# Fitting a Two-Helix Interface to a MarR Regulator

Our starting design is a 71-residue minibinder that rests two helices against a MarR-family transcriptional regulator from Sebaldella.

Target sequence: MKLADIIEILSKRFLNYKIHELEKYNAENINVNFFQYIDVIGDMESPTYGELAQKLNLSKPAITAIVNKLIKQNLVYKEQSMTDKRTFYIKLTKNGLKIFNSCRLAHNDLEKYIAEKLTEEEYKQLVHLLCLVIE

Starting design: SEEEEEQDRVDKRINKLVFAALRELRARGDEDKMYIAYKAAVEARMQLDAGKMTPQEALDYFERVLREALQ

Folding the sequences together gives this model.
């Protein structure tokens, strides 16, 4: 079995956990990508529009449209910089934080799935090797 | 406006269609089709959100792809 096959298997397992969490929001009209957008915004901790556009590899007009949809659904708000009036930070609302926490549950489920298959020492070794790769 | 309300209605239909299809594929245990449908939905949704696809174009795409996955 090649590493590419392992990655695909883990990706499908992670997707199963994500869909489980997404189903909780079916009645709230949350689109499938809001989960991703909120997860990224929460992980970056109050990014600017430019930082978010770069992270998602999207144009600034596209990010503006996405953020406007998130604001309309009360998932984020923008906060003007005190030192640069053209800079806005994107912050999670209380409702946005709930979705962000749900995103983290799917990540935690995948981590638990992996960790339960390994000894503590094997888990530490796996993390170490993966850290060398993502550097 | 009426145009914004129409776009919101189409958007809600797309969201319900996508979640219904993914839920069904997950319940069947068909991880390959679920993965394919999810990736198609995410990509088409990103193009719709970015304004590169109209709401009707996106709905037509989702209906075709998700129907094929559920065969």
């Amino acid at each position: 079995m090649k590493l590419a096959d392992i990655i695909e298997i883990l990706s499908k397992r992670f997707l199963n956990y994500k869909i489980h969490e997404l189903e909780k929001y079916n009645a709230e009209n949350i689109n499938v990508n809001f989960f991703q957008y909120i997860d990224v915004i929460g992980d970056m901790e109050s990014p600017t529009y430019g930082e978010l556009a770069q992270k998602l590899n999207l144009s600034k007009p596209a990010i503006t449209a996405i953020v406007n949809k998130l604001i309309k659904q009360n998932l984020v708000y923008k906060e003007q910089s005190m030192t640069d009036k053209r800079t806005f930070y994107i912050k999670l609302t209380k409702n946005g934080l709930k979705i962000f926490n749900s995103c983290r549950l799917a990540h935690n489920d995948l981590e638990k799935y992996i960790a339960e298959k390994l000894t503590e020492e094997e888990y530490k070794q796996l993390v170490h090797l993966l850290c060398l790769v993502i550097e | 406006s009426e145009e914004e309300e129409e776009q919101d209605r189409v958007d809600k239909r797309i969201n319900k269609l996508v979640f219904a299809a993914l839920r069904e594929l997950r319940a069947r245990g068909d991880e390959d089709k679920m993965y394919i449908a999810y990736k198609a939905a995410v990509e088409a949704r990103m193009q719709l959100d970015a304004g590169k696809m109209t709401p009707q174009e996106a709905l037509d795409y989702f209906e075709r792809v998700l129907r094929e996955a559920l065969q």

On the binder's first helix, F19 meets target L22, I30 and N31, while R26 reaches target N16 and E23. The second helix stretches from D32, paired with target K12, to D49, paired with target K69.

The structures here are computed, so every effect on binding is a prediction and not a measurement. Each variant adds swaps to the best design so far, the template, and is compared with it.

## The middle of the interface

Problem: Could F19W strengthen predicted binding? Binder F19 lies against target L22, I30 and N31.

Solution: No, predicted binding stays about level, and the template stands. Tryptophan reaches target I19, A27, E28, V32 and F35 and hydrogen-bonds to the I30 backbone, but contacts lost elsewhere may offset this.

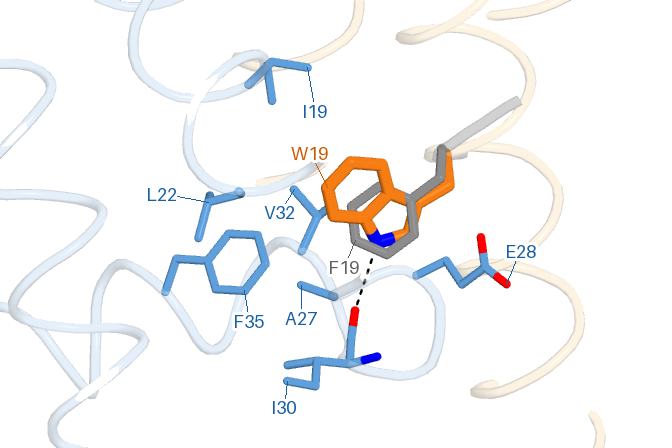
F19W near target I19, L22, I30 and V32, with the old side chain gray, the new one orange and target residues blue. Throughout, dashed lines are the polar contacts of just the one model drawn; only those that persist from model to model count as bonds in the text.

Problem: Say whether D8P with R45I hurts or helps. Binder D8 forms a salt bridge with target K72, and R45 touches target N31, V32 and N33, close to the like-charged K69.

Solution: Neither, in the model, so both are dropped. Proline has no steady contact and isoleucine keeps only N33. Lost contacts may cancel any relief from charge repulsion.

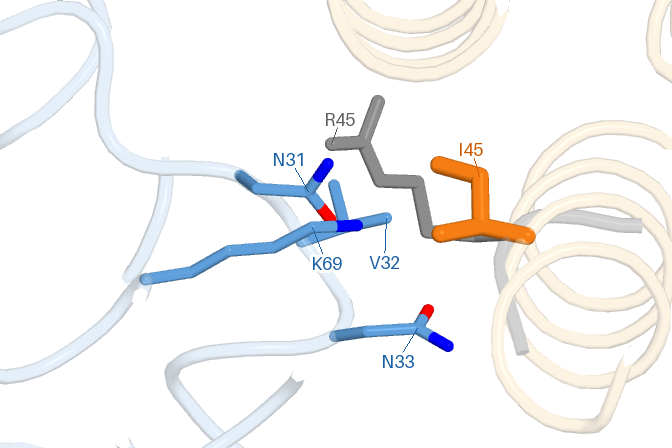
R45I beside target N31, V32, N33 and K69.

Problem: How does L22V with M46V look for binding? Binder L22 touches target I19, and M46 touches target L58.

Solution: Very poor: predicted binding deteriorates sharply, and the model cannot place the binder reliably. Valine is shorter than both residues and less suited to helices, though either swap could be responsible.

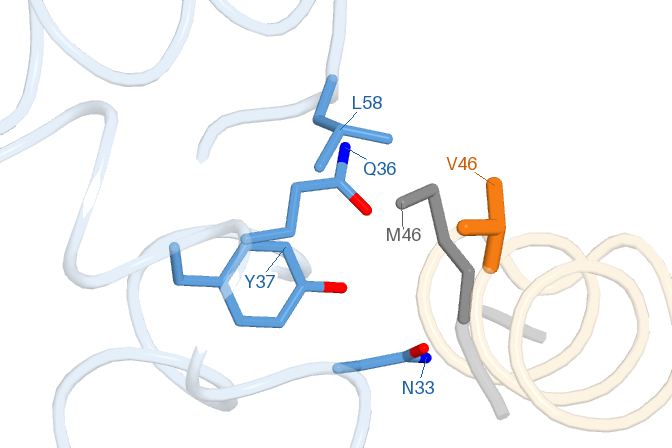
M46V near target N33, Q36, Y37 and L58.

Problem: Do L22I and R26H push affinity up or down? Binder L22 touches target I19. R26 contacts target N16, I19 and H20, with hydrogen bonds to N16 and a salt bridge to E23.

Solution: Neither direction, by prediction, and the template stays. Both new residues touch I19. The arginine's polar bonds vanish, but a new salt bridge from binder K16 to target E28 may compensate.

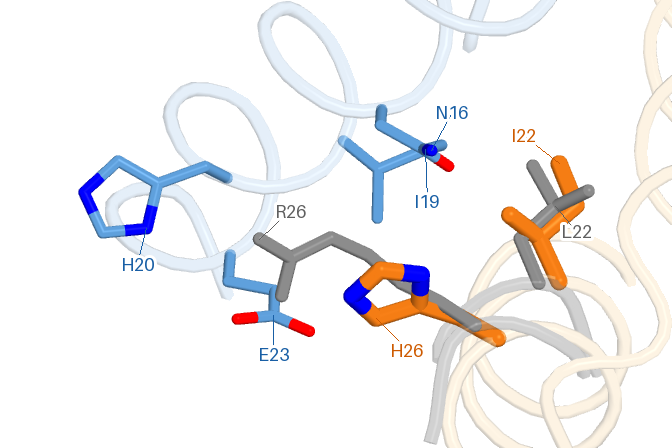
R26H and L22I beside target N16, I19, H20 and E23.

Problem: Do F19R and E31P cost us any binding? Binder F19 sits against target L22, I30 and N31, while E31 only grazes target K12, R13 and N16.

Solution: Yes, predicted binding drops, with no dependable placement. Arginine brings charge to a partly oily patch, and proline could disturb the second helix. Their effects cannot be separated.

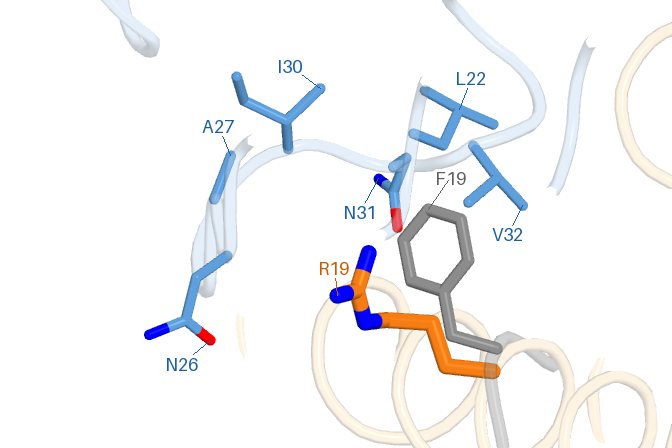
F19R near target L22, I30, N31 and V32.

## Along the flanks

Problem: Would D32S with D49E bind better or worse than the template? Binder D32 pairs with target K12. D49 pairs with target K69, hydrogen-bonds to Y37 and touches I66.

Solution: Worse, the model predicts, and it settles on no clear arrangement. Serine gives up a charge, while glutamate holds its charge farther out. Either might upset a lysine pairing.

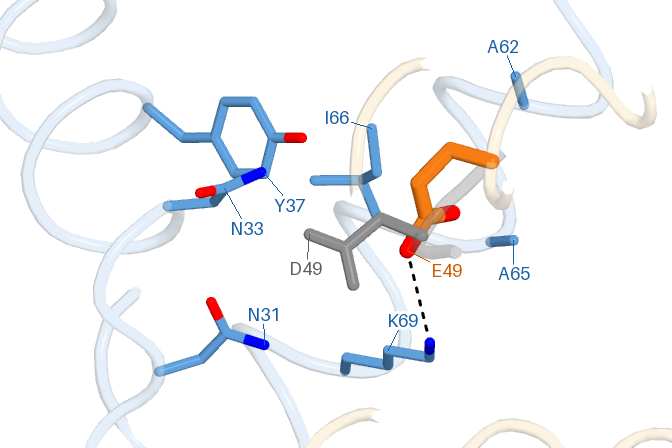
D49E near target N33, Y37, I66 and K69.

Problem: Could R26E boost predicted binding? Binder R26 bonds to target N16 and pairs with target E23.

Solution: No, predicted binding falls, and the binder's position becomes uncertain. Since histidine was tolerated here alongside L22I, repulsion from E23 is a likelier cause than the missing arginine.

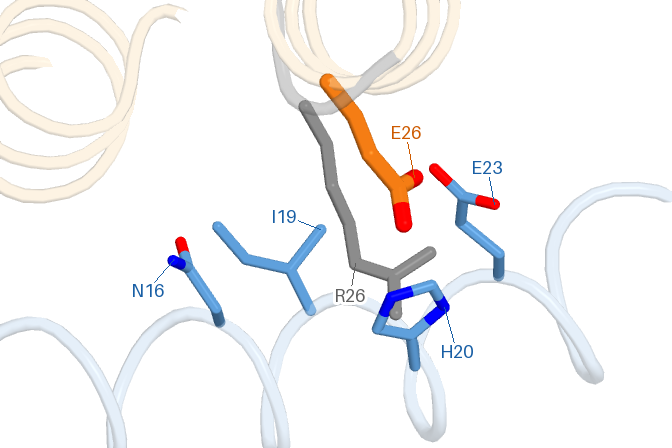
R26E beside target N16, I19, H20 and E23.

Problem: Say whether M34N hurts or helps. Binder M34 nestles against target L15, N16 and I19.

Solution: It is predicted to hurt, and no convincing complex emerges. Short, polar asparagine probably cannot cover the leucine and isoleucine as methionine does.

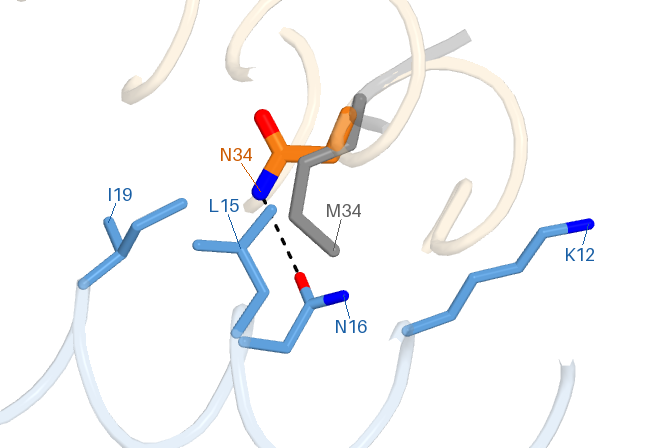
M34N near target K12, L15, N16 and I19.

Problem: How does D32Y look for binding? Binder D32 makes a salt bridge with target K12.

Solution: Poor: predicted binding weakens, and the docking is unreliable. A bulky tyrosine may be an awkward replacement for the lysine's compact polar partner.

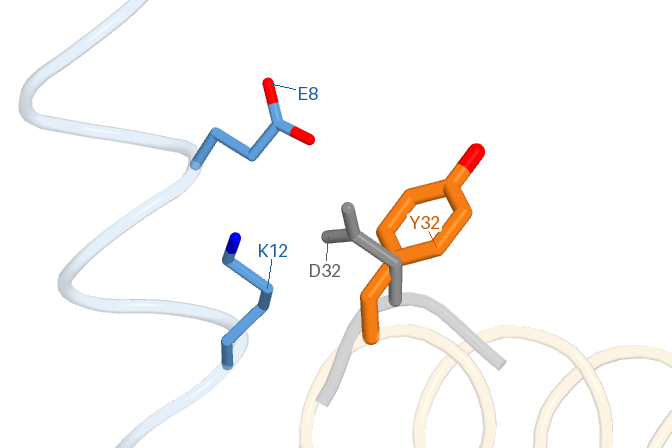
D32Y near target E8 and K12.

Problem: Does K12E push affinity up or down? The binder's own K12 just brushes target N29.

Solution: Neither, it seems, so the swap is left behind. Glutamate settles against N29 and binder D11 pairs with target K69, yet predicted binding holds steady. This outlying position appears to tolerate either charge.

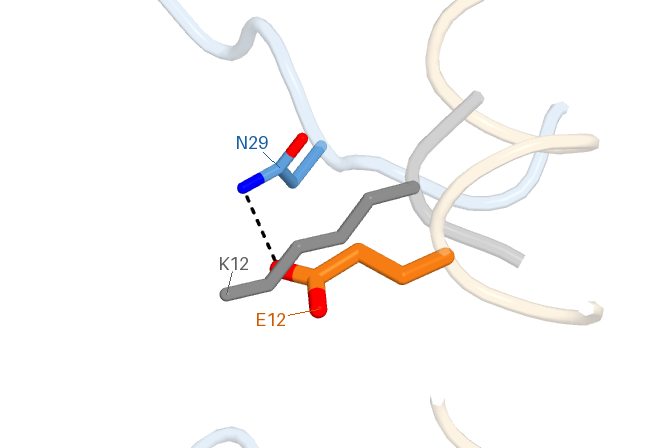
K12E beside target N29.

Problem: Does R26P cost us any binding? Binder R26 spans target N16, I19, H20 and E23.

Solution: Yes, the predicted loss is large, and the binder finds no trustworthy seat. Besides removing arginine's contacts, proline lacks a backbone hydrogen-bond donor and probably distorts the first helix.

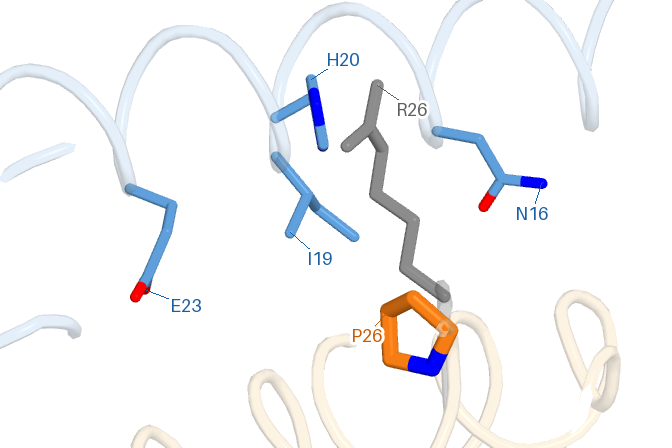
R26P beside target N16, I19, H20 and E23.

Problem: Would D32T with D49N bind better or worse? These binder aspartates pair with target K12 and K69, respectively.

Solution: Worse, by prediction, with the placement in doubt. Neither new residue can form a salt bridge, a plausible cause, although their separate costs are unknown.

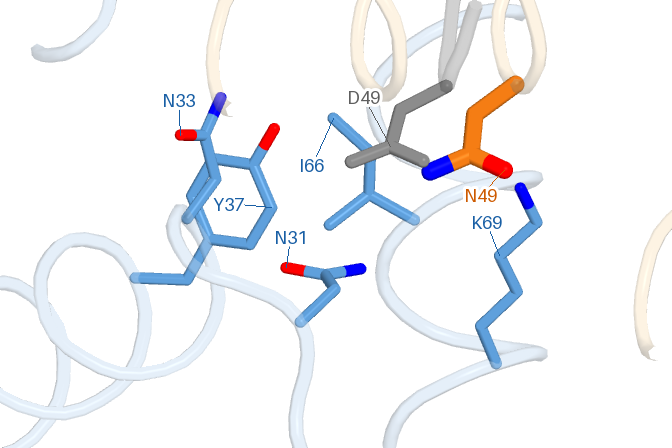
D49N, laid onto the template's pose, near target N33, Y37, I66 and K69.

## Around the target's I30–N31 loop and nearby helices

Problem: Could R45Q boost predicted binding? Binder R45 lies against target N31, V32 and N33, with the positive K69 nearby.

Solution: Yes, predicted binding improves greatly, and this becomes the template. Glutamine touches N31 and N33 and hydrogen-bonds to the backbone of V32 and N33. Isoleucine also removed the charge, alongside D8P, without a gain, so these bonds probably matter too.

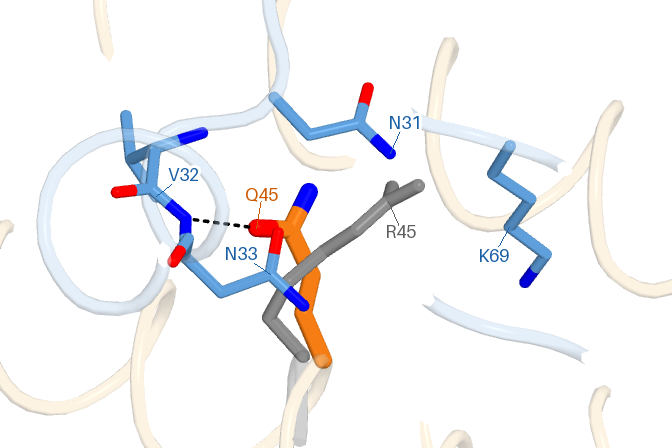
R45Q beside target N31, V32, N33 and K69.

Problem: Say whether Y35F hurts or helps. Binder Y35 now rests on target L15.

Solution: Neither, in the model, so tyrosine stays. Phenylalanine keeps the L15 contact, suggesting that the ring matters more than its hydroxyl.

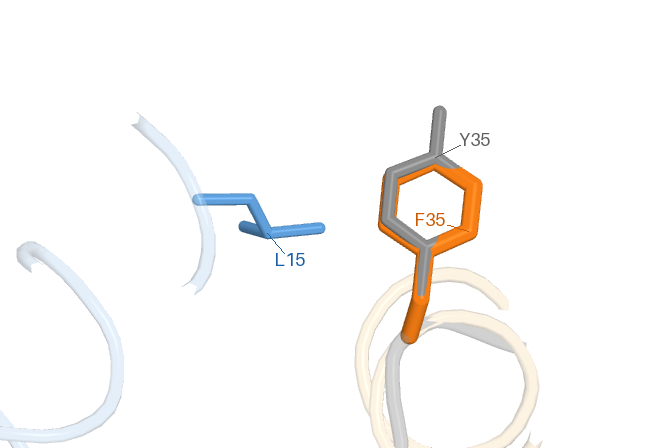
Y35F beside target L15.

Problem: How does F19W look on this template? Binder F19 now touches target E23, N26 and V32.

Solution: Very poor: predicted binding falls steeply. Tryptophan touches E23, E28, V32 and F35 and bonds to the I30 backbone, while binder Y38 loses target I19 and binder V42 loses target V32. The larger ring may unseat the second helix.

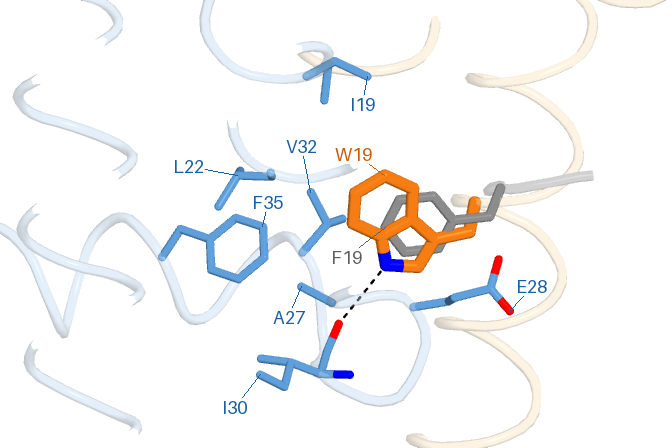
F19W near target E28, I30, V32 and F35.

Problem: Do D11Y and D32H push affinity up or down? Binder D11 touches target N31 and pairs with K69, while D32 pairs with target K12.

Solution: Up, the model predicts, and both join the template. Tyrosine only skims the target, histidine hydrogen-bonds to K12, and binder E31 gains a salt bridge with target R13. Neither swap can take sole credit, but position 32 apparently works without an acid.

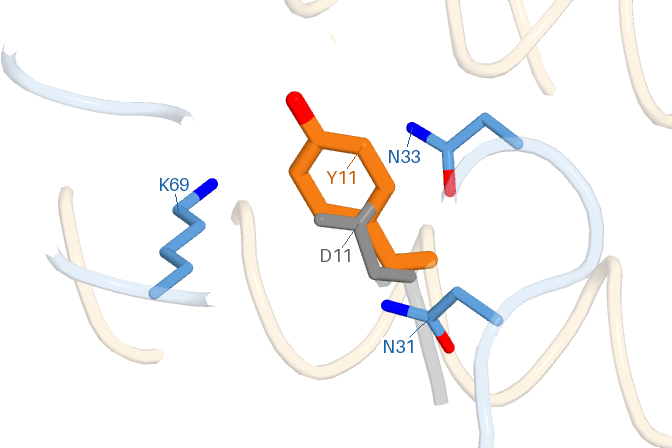
D11Y near target N31, N33 and K69.

Problem: Do Y11G and F19W cost us any binding? Binder Y11 has only glancing contact with target N31, N33 and K69, and F19 touches target E23 and V32.

Solution: No, predicted binding improves, and both are carried forward. Glycine hardly reaches the target. Tryptophan now lies against I19, L22, E23, N26 and V32, without its earlier bond to I30. Removing bulk at 11 may allow this fit, but the swaps are not separated, and H32 is also new since the last F19W variant.

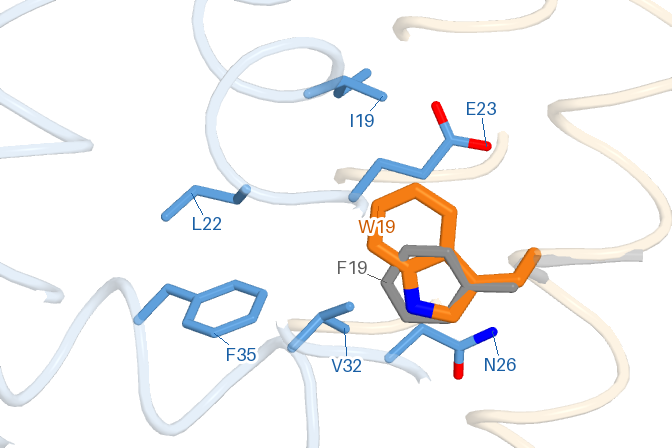
F19W beside target I19, L22, E23, N26 and V32.

Problem: Would N15F bind better or worse than the template? Binder N15 hydrogen-bonds to the backbone of target I30 and V32 and touches N31.

Solution: Far worse, by prediction. Phenylalanine spreads across N26, I30, N31, V32 and F35, but its ring cannot make those bonds. Binder V18, W19 and V42 all lose target V32, suggesting that it also displaces its neighbors.

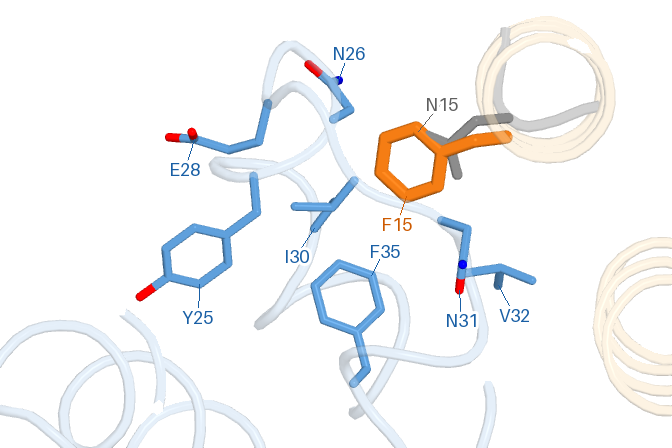
N15F near target N26, I30, N31, V32 and F35.

Problem: Could K12H with N15I boost predicted binding? Binder K12 skims target N31, while N15 grips the backbone of target I30 and V32.

Solution: No, the pair is predicted to weaken binding greatly. Histidine makes no lasting contact, isoleucine touches N29, I30 and N31, and binder W19 shifts toward target A27 and E28. The N15F result points to the lost backbone bonds, though K12H may contribute.

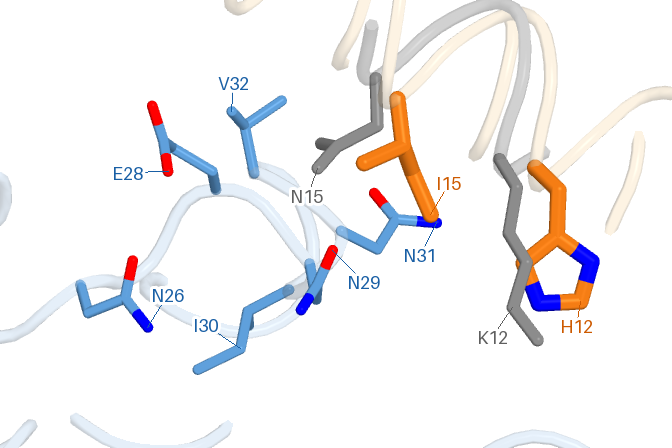
N15I and K12H near target N29, I30, N31 and V32.

## What this target wants

The best design carries D11G, F19W, D32H and R45Q. It is predicted to bind far better than the start, with a confidently modeled interface.

Final design: SEEEEEQDRVGKRINKLVWAALRELRARGDEHKMYIAYKAAVEAQMQLDAGKMTPQEALDYFERVLREALQ

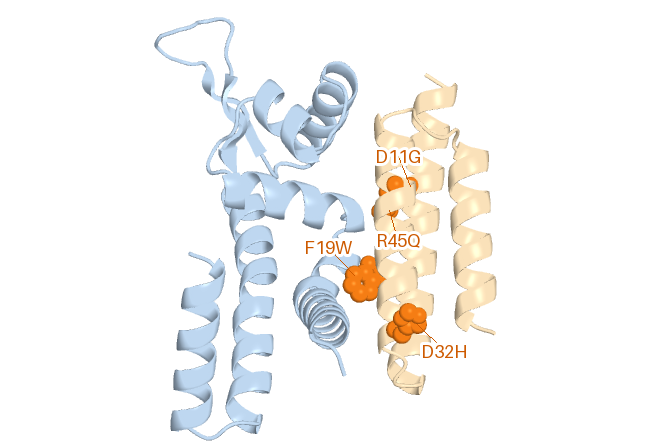
The final complex, with the target pale blue, the binder pale orange and side chains that differ from the start as orange spheres.

The predictions favor neutral amides that hydrogen-bond to the target's backbone: binder N15 at I30 and V32, and binder Q45 at N33. Nonpolar and aromatic side chains fill in around them. Binder V18, W19, L22, Y38 and V42 cover the surface around target I19 and V32, while M34 lies on target N16 and a ring at 35 meets target L15. Tryptophan at 19 is favored only in the design that also has G11 and H32.

At the edges, the predictions favor complementary polar partners: binder R26 for target E23, E31 for R13, H32 for K12, and D49 for K69 and Y37.

They argue against hydrophobic residues at binder position 15, glutamate or proline at 26, tyrosine at 32, asparagine at 34, and arginine at 45 near target K69. Shortening 22 and 46 together, or replacing both aspartates at 32 and 49, also fares poorly.